The target is protein GrpE from bacteria.

Target sequence: MQNNNAKVKGEQKETNKKDEKDLKIEELENQNKRVLADYRNLENRAGQERGEWILKANKQLLLNILPVLDTLIQASKHSGNESLTLSLQQFAGILEKEGVRKIETLGKNFDPNLMEGIQTIEGEDGKVIEELRTGYMLYDKVLRPAQVSVGKGK

Starting nanobody, numbered sequentially along the chain: EVQLVESGGGVVQPGGSLRLSCAASGYTSNTYIMYWYRQAAGIERELIASIMENGFTFYVDSVKGRFTISRDNSENTMYLQMNSLRAEDTGLYYCAKDRGSGSNWGPKWNPEDLYWGQGTLVTVSS

Here is the predicted structure of the unmutated complex.
Amino acid sequence: MQNNNAKVKGEQKETNKKDEKDLKIEELENQNKRVLADYRNLENRAGQERGEWILKANKQLLLNILPVLDTLIQASKHSGNESLTLSLQQFAGILEKEGVRKIETLGKNFDPNLMEGIQTIEGEDGKVIEELRTGYMLYDKVLRPAQVSVGKGK
Amino acid sequence: EVQLVESGGGVVQPGGSLRLSCAASGYTSNTYIMYWYRQAAGIERELIASIMENGFTFYVDSVKGRFTISRDNSENTMYLQMNSLRAEDTGLYYCAKDRGSGSNWGPKWNPEDLYWGQGTLVTVSS
């Protein structure tokens, strides 16, 4: 390919050097773009794998903790103790940093991907009327589904 | 709809007794905490006693030893036995029932997260 760029008579040497430099510059720029793209792809894959590893490492511990959390929440509601409530909010803040979020239920539409409908009771059709057990997400995945009572109208 | 109806309020002399009842009508689960709240004139509504499904009870110090909360799951009814009544026990007594947690993580006493009764008046005066 490069030898075809030597098409001019007496100025071939200078023209060939210019054409070869321009082609080499373009080749190096394309290689640089490819290396940058490969680096970004590797960086993205490493980030995804790290996230998945963290999820697996925490999941079993979190599942073991949730029943204790359920008991503490009931105790706080039962007693109305402000110190216990503040401690639970602090604990919840730690869980949120680890990617745990509560599944919102009351007044929402029933969603079988996030919730188990334990029973139907009088209320607005298809809405969650009562929450029987709190559900949690771990990042984008259901850690534990909520358990709810679903409204049946009239 | 779930409705809570209190009864048993009235006028009583200091040292007397009253028994309040809270009957739930409509379908609801027995797995929730039930509460008694009290509101004296010019004061915010305050929790005074509660009972869990498993029978555990809680009382604020001002009523401990004088009031007894109980529930009858077969009748879907909660009771408050009030003994040794004092003038400061005068107020409007509300029954309440938990329906779940709200959008927040911790315990939430949002009035919209409870079923409420209309209240029954207790007056302690000579």

Nothing here comes from measurement: every structure and every effect on binding is a computed prediction.

The starting design is the current lead, and it has no reliable placement on GrpE, so its contacts are unknown. In what direction, if any, would changing its CDR1 residue Tyr32 to Leu move binding?

Prediction: Downward. With a smaller aliphatic side chain replacing the aromatic ring, the binder still has no dependable pose, so no contact explains the drop.

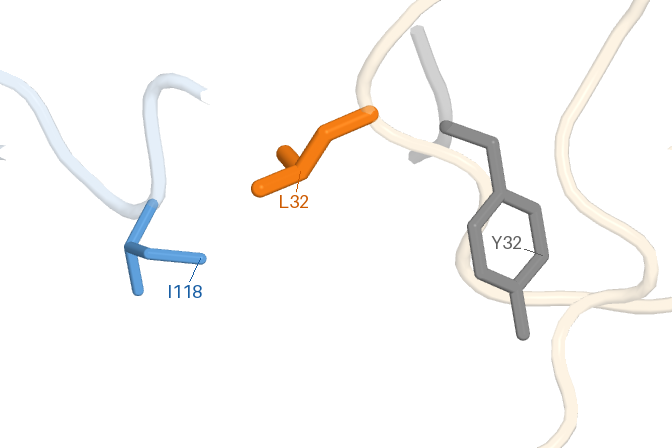
Tyr32 to Leu, with the old side chain in gray, the new one in orange and target Ile118 in blue. These views use one predicted model apiece and draw its polar contacts as dashes; some don't hold up in repeat predictions, and the text doesn't count them.

Could Tyr32 to Phe, which keeps the ring and removes only its hydroxyl, give the binder a tighter hold?

Prediction: No, a looser hold. The ring alone does not stand in for tyrosine in this background, although the pose is too uncertain to show why.

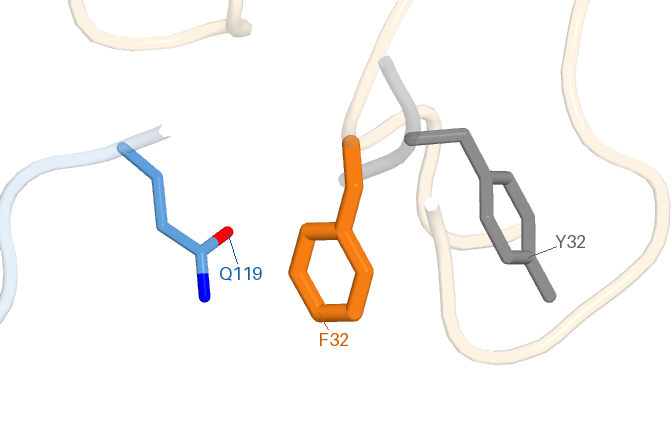
Tyr32 to Phe, shown with target Gln119.

Which binds more tightly, the current lead or a design with Tyr27 to Glu, trading a CDR1 aromatic ring for a negative charge?

Prediction: The current lead. Neither design settles convincingly on the target, so the loss of the ring cannot be separated from the gain of the charge.

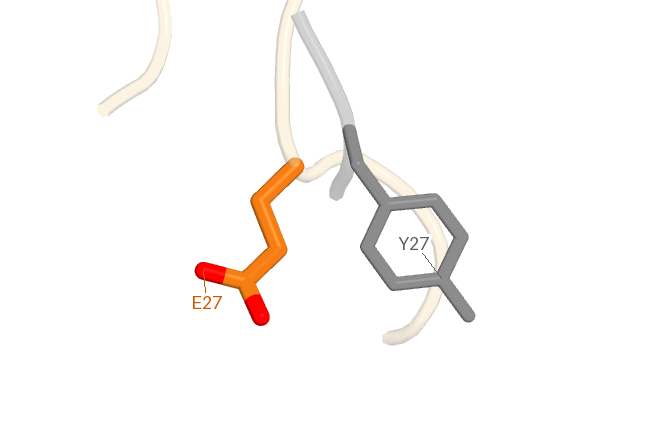
Tyr27 to Glu, with no target residue near enough to draw.

Does Phe58 to Leu, which keeps this CDR2 position hydrophobic but removes its flat ring, hurt or help binding?

Prediction: It hurts. Hydrophobic character alone may be insufficient here, but there are no trustworthy contacts to check that against.

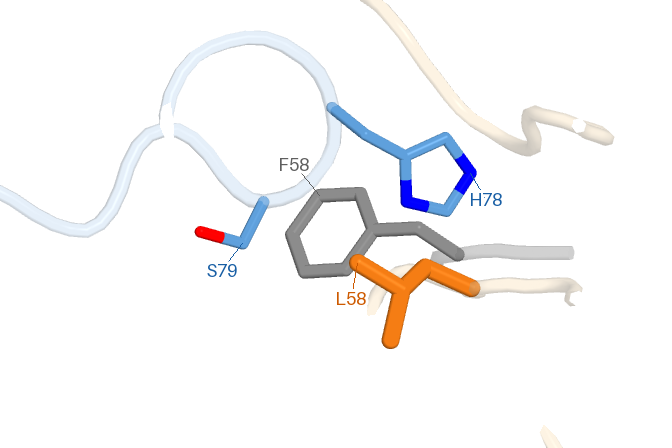
Phe58 to Leu, shown with target His78 and Ser79.

Which way, if at all, would binding shift with Gly106 to Thr in CDR3?

Prediction: Downward. The placement stays unresolved. Glycine allows backbone shapes that a branched threonine resists, so the substitution may restrict the loop unfavorably.

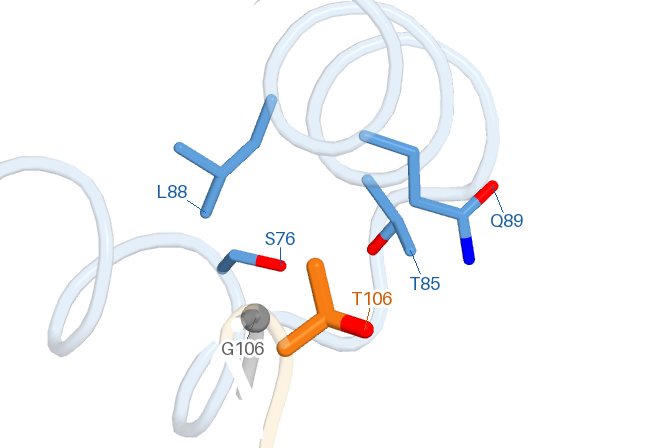
Gly106 to Thr, with target Ser76, Thr85, Leu88 and Gln89.

Could Tyr32 to Ile, a hydrophobic side chain that branches close to the backbone, tighten the binder's grip?

Prediction: No, the grip loosens. Like leucine and phenylalanine, isoleucine falls behind tyrosine in the starting sequence, again without a pose clear enough to interpret.

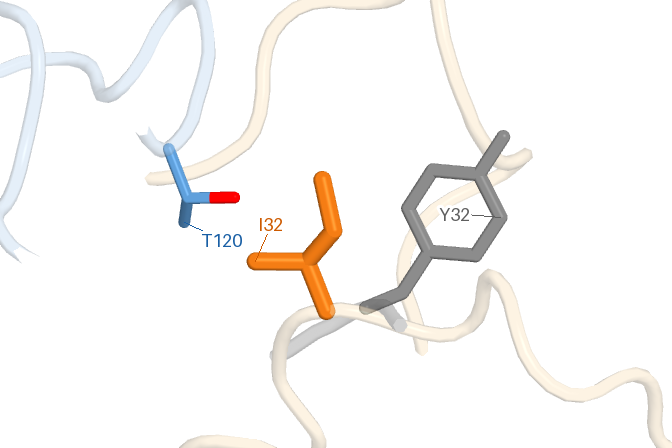
Tyr32 to Ile, shown with target Thr120.

Ser101 to Lys puts a long, positively charged side chain into CDR3. Which binds more tightly, this design or the current lead?

Prediction: The current lead, which is still the starting design. Either bulk or charge could be responsible, and the uncertain placement cannot distinguish them.

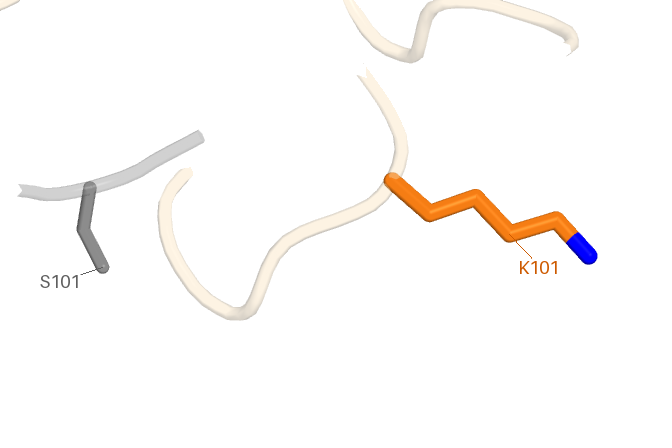
Ser101 to Lys, with no target residue within drawing range.

Does Ser101 to Ala, which keeps the same position small and removes its hydroxyl, hurt or help?

Prediction: It helps, and this design becomes the current lead. The binder now has a well-defined pose. The backbone of Ala101 hydrogen bonds to target Gln74 and Glu131, including a bond to the main chain of Glu131. Since these bonds use the binder's backbone, the likely advantage is a small, nonpolar side chain that lets the loop lie close to the target.

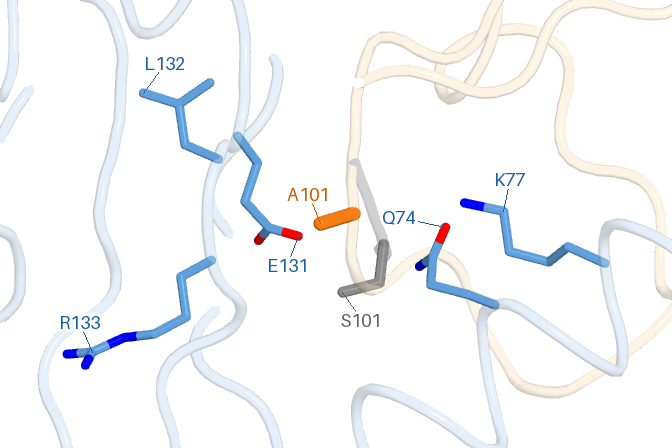
Ser101 to Ala, with target Gln74, Lys77, Glu131, Leu132 and Arg133.

With Ala101 carried forward, binder Tyr27 rests against target Gln119 and Ile121. In what direction, if any, would Tyr27 to Phe move binding?

Prediction: Sharply downward. The binder loses its defined pose although only a hydroxyl is removed. That group may supply a polar interaction near target Gln119, as ring packing alone does not explain so large a change.

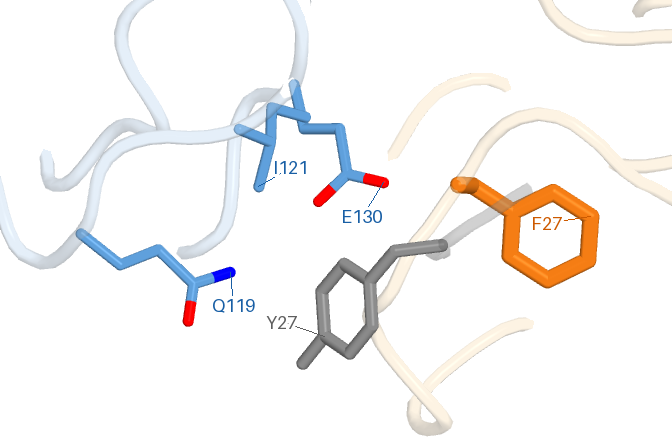
Tyr27 to Phe, with target Gln119, Ile121 and Glu130.

Binder Ala101 bonds through its backbone to target Gln74 and Glu131. Could Ala101 to His give a tighter hold?

Prediction: No, a much looser hold. No reliable placement remains. The imidazole ring probably crowds a spot where the backbone needs to approach closely, which would also fit the result with lysine.

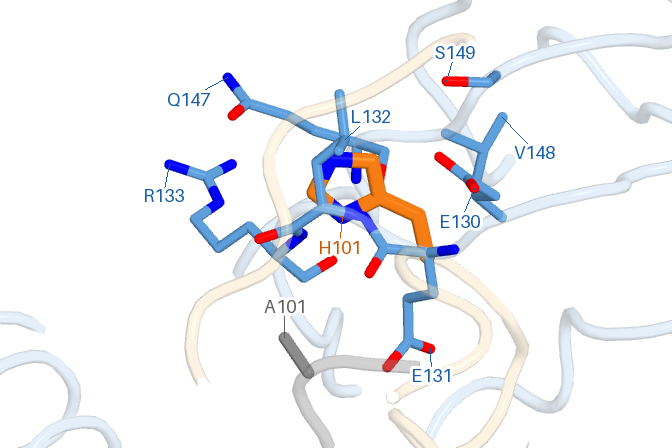
Ala101 to His, with target residues including Glu130, Glu131, Arg133 and Gln147.

Binder Tyr35, in CDR1, only grazes target Lys77. Which binds more tightly, a design with Tyr35 to Leu or the current lead?

Prediction: The current lead, by a wide margin. The new design cannot be placed with confidence. So slight a contact hardly accounts for this, and the tyrosine may instead support the binder's own loops.

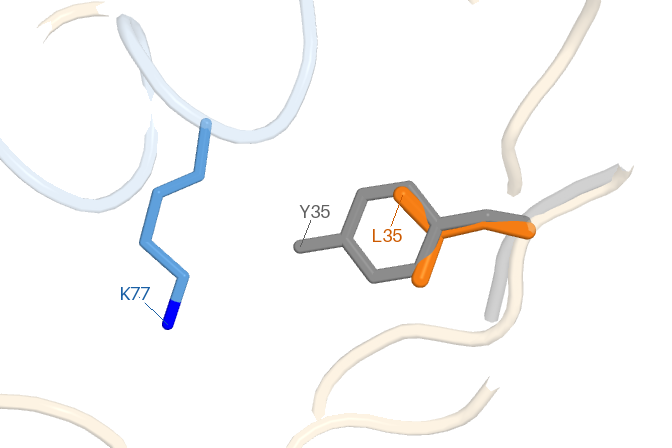
Tyr35 to Leu, shown with target Lys77.

Binder Tyr115, in CDR3, lies against target Glu130 and hydrogen bonds to it. Does Tyr115 to Thr hurt or help?

Prediction: It hurts badly. The pose becomes uncertain. Threonine also carries a hydroxyl, but it is probably too short to reach the glutamate, and it has no ring to lay against it.

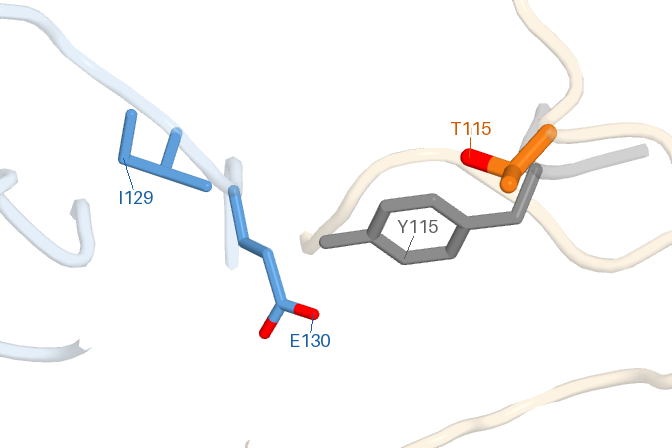
Tyr115 to Thr, with target Ile129 and Glu130.

Binder Pro107, in CDR3, makes only glancing contact with target Thr85. Which way, if at all, would Pro107 to Leu move binding?

Prediction: Upward, and the substitution joins Ala101 in the current lead. Leu107 nestles against Ile73, Leu88 and Gln89 on the target's helices, and its backbone hydrogen bonds to Gln89. Nearby, binder Trp105 gains packing against target Glu96 and Val100, plus a hydrogen bond to Glu96.

In exchange, binder Tyr32 stops packing against target Glu130, and Ala101 loses its bond to target Gln74 and its main-chain pairing with Glu131. The trade probably pays because leucine covers a hydrophobic patch that proline misses, while freeing the backbone from proline's ring.

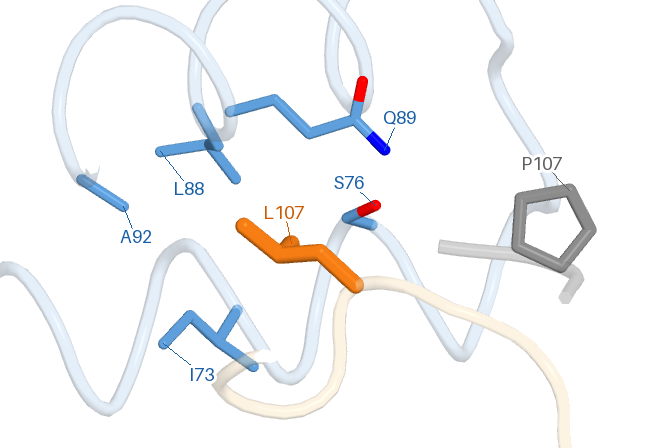
Pro107 to Leu, with target Ile73, Ser76, Leu88, Gln89 and Ala92.

Binder Tyr35 still just brushes target Lys77. Could Tyr35 to Asp, placing a negative charge near that lysine, tighten the hold?

Prediction: No, the hold is far looser. There is no dependable pose, and so no evidence of a salt bridge. With both leucine and aspartate faring poorly, the large aromatic side chain seems to matter, perhaps for the binder's own shape.

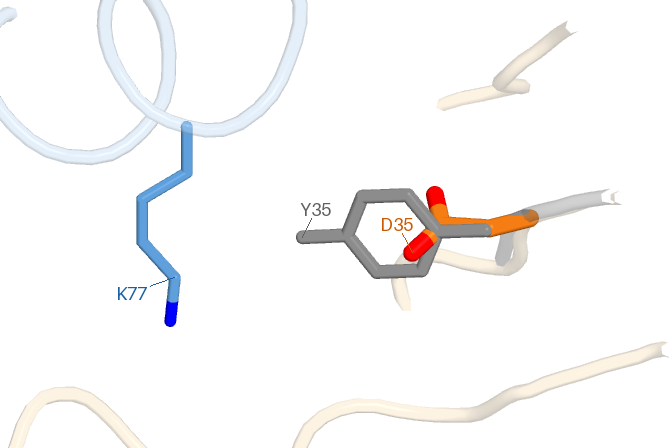
Tyr35 to Asp, shown with target Lys77.

Binder Asp113, in CDR3, sits against the hydrophobic target residue Leu106. Which binds more tightly, a design with Asp113 to Leu or the current lead?

Prediction: The current lead, by far. Leu113 still touches target Leu106, but three hydrogen bonds vanish elsewhere: from binder Arg99 to the backbone of target Ile129, and from the backbones of binder Ala101 and Leu107 to target Lys77 and Gln89, respectively. The aspartate may help hold CDR3 in shape, a role that matching a hydrophobic neighbor would not replace.

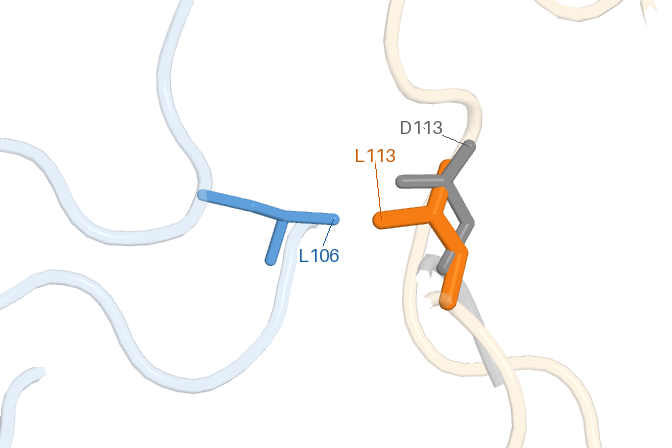
Asp113 to Leu, shown with target Leu106.

Binder Ile33, in CDR1, presses against Gln74, Lys77 and His78 on a target helix. Does Ile33 to Asn hurt or help?

Prediction: It hurts. Asn33 touches Gln74 and hydrogen bonds to its backbone, but gives up Lys77 and His78. Binder Tyr27 also loses a hydrogen bond to target Gln119 and its packing against Ile121, while Tyr32 loses a bond to the backbone of target Glu131. One new polar contact apparently cannot repay the lost packing and the disturbance along CDR1.

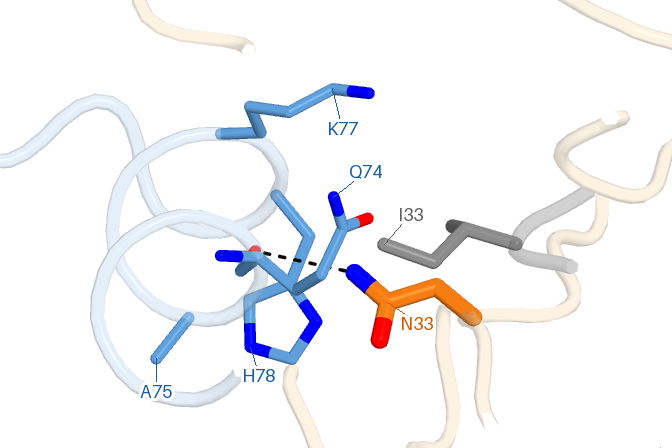
Ile33 to Asn, with target Gln74, Ala75, Lys77 and His78.

Binder Thr28, in CDR1, hydrogen bonds to target Glu130. In what direction, if any, would Thr28 to Tyr move binding?

Prediction: Steeply downward. Tyr28 gives up that bond, instead leaning on target Ile121 and bonding through its backbone to Gln119. Its neighbor Tyr27 loses its contacts with those same two residues, so the new ring seems to displace an existing one.

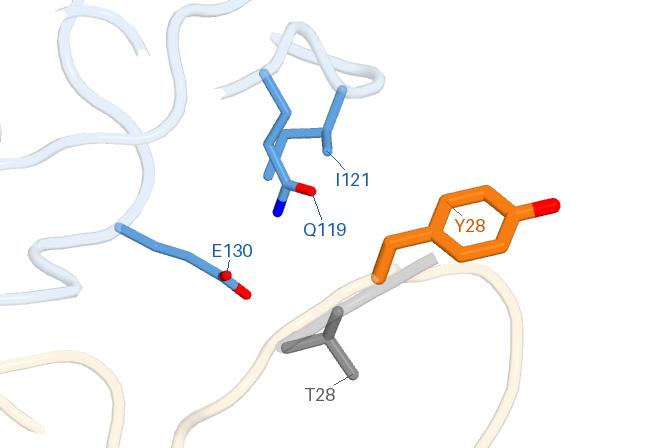
Thr28 to Tyr, with target Gln119, Ile121 and Glu130.

In the current lead, which carries Ala101 and Leu107, binder Tyr32 lies against target Glu131 and Leu132 and hydrogen bonds to their backbone. Could Tyr32 to Leu give this binder a tighter hold?

Prediction: Yes, a much tighter hold, and this design becomes the current lead. Leu32 fits against target Glu130 and Leu132, and binder Ala101 and Trp105 both gain contact with target Lys102. Binder Tyr27 lets go of target Gln119, and Ile33 of target Gln74.

The same substitution is unfavorable in the starting design, so its value depends on the rest of the sequence. Plausibly, once CDR3 is seated, the compact leucine suits target Leu132 and lets the loops settle more closely.

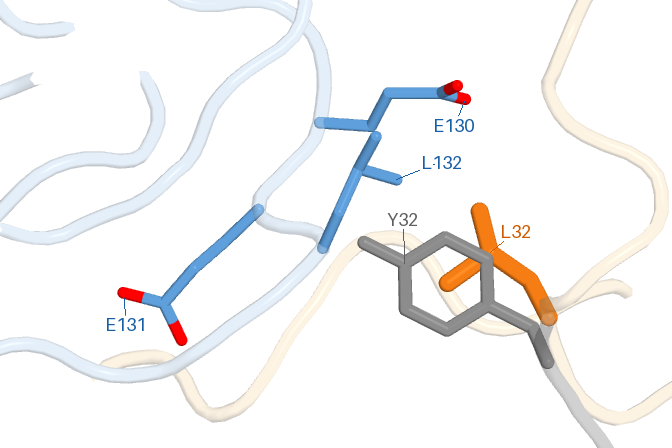
Tyr32 to Leu, with target Glu130, Glu131 and Leu132.

The best design overall combines Tyr32 to Leu, Ser101 to Ala and Pro107 to Leu. It has a confidently modelled interface and is predicted to bind far better than the starting design.

Its sequence: EVQLVESGGGVVQPGGSLRLSCAASGYTSNTLIMYWYRQAAGIERELIASIMENGFTFYVDSVKGRFTISRDNSENTMYLQMNSLRAEDTGLYYCAKDRGAGSNWGLKWNPEDLYWGQGTLVTVSS

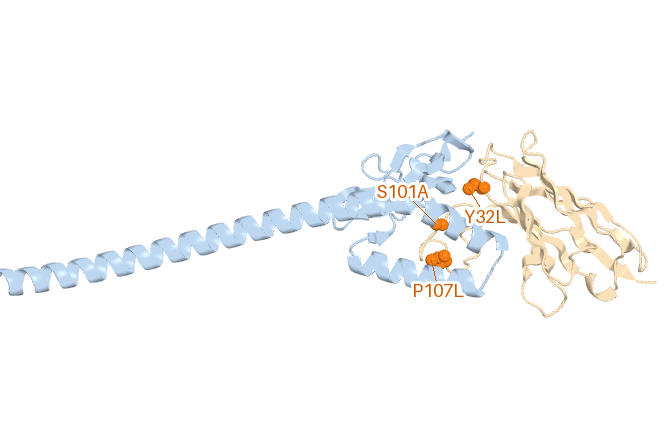
The whole final complex, with the target in pale blue, the binder in pale orange and the substituted side chains as orange spheres.

Against GrpE, the predictions favor a CDR3 that brings large hydrophobic side chains to the helices. Binder Leu107 covers target Ile73, Leu88 and Gln89, while Trp105 contacts a broad patch including Leu69, Leu95, Val100 and Tyr136. Position 101 does best with a small alanine, its backbone bonded to target Glu131. With Ala101 and Leu107 present, leucine is preferred at position 32, beside target Leu132.

Around these, the modelled interface surrounds target His78 with the binder's hydrophobic Ile33, Met52 and Phe58. Polar groups serve the charged sites: binder Thr28 and Tyr115 hydrogen bond to target Glu130, and Asp98 forms a salt bridge with target Lys77. Binder Arg99 bonds to the target's backbone at Ile129 and Glu131.

The predictions also favor keeping the binder's Tyr27, Tyr35, Gly106 and Asp113, whose value is greater than their direct contacts suggest. They disfavor bulk at positions 28 and 101, a polar replacement for Ile33, and removal of the rings at positions 58 and 115.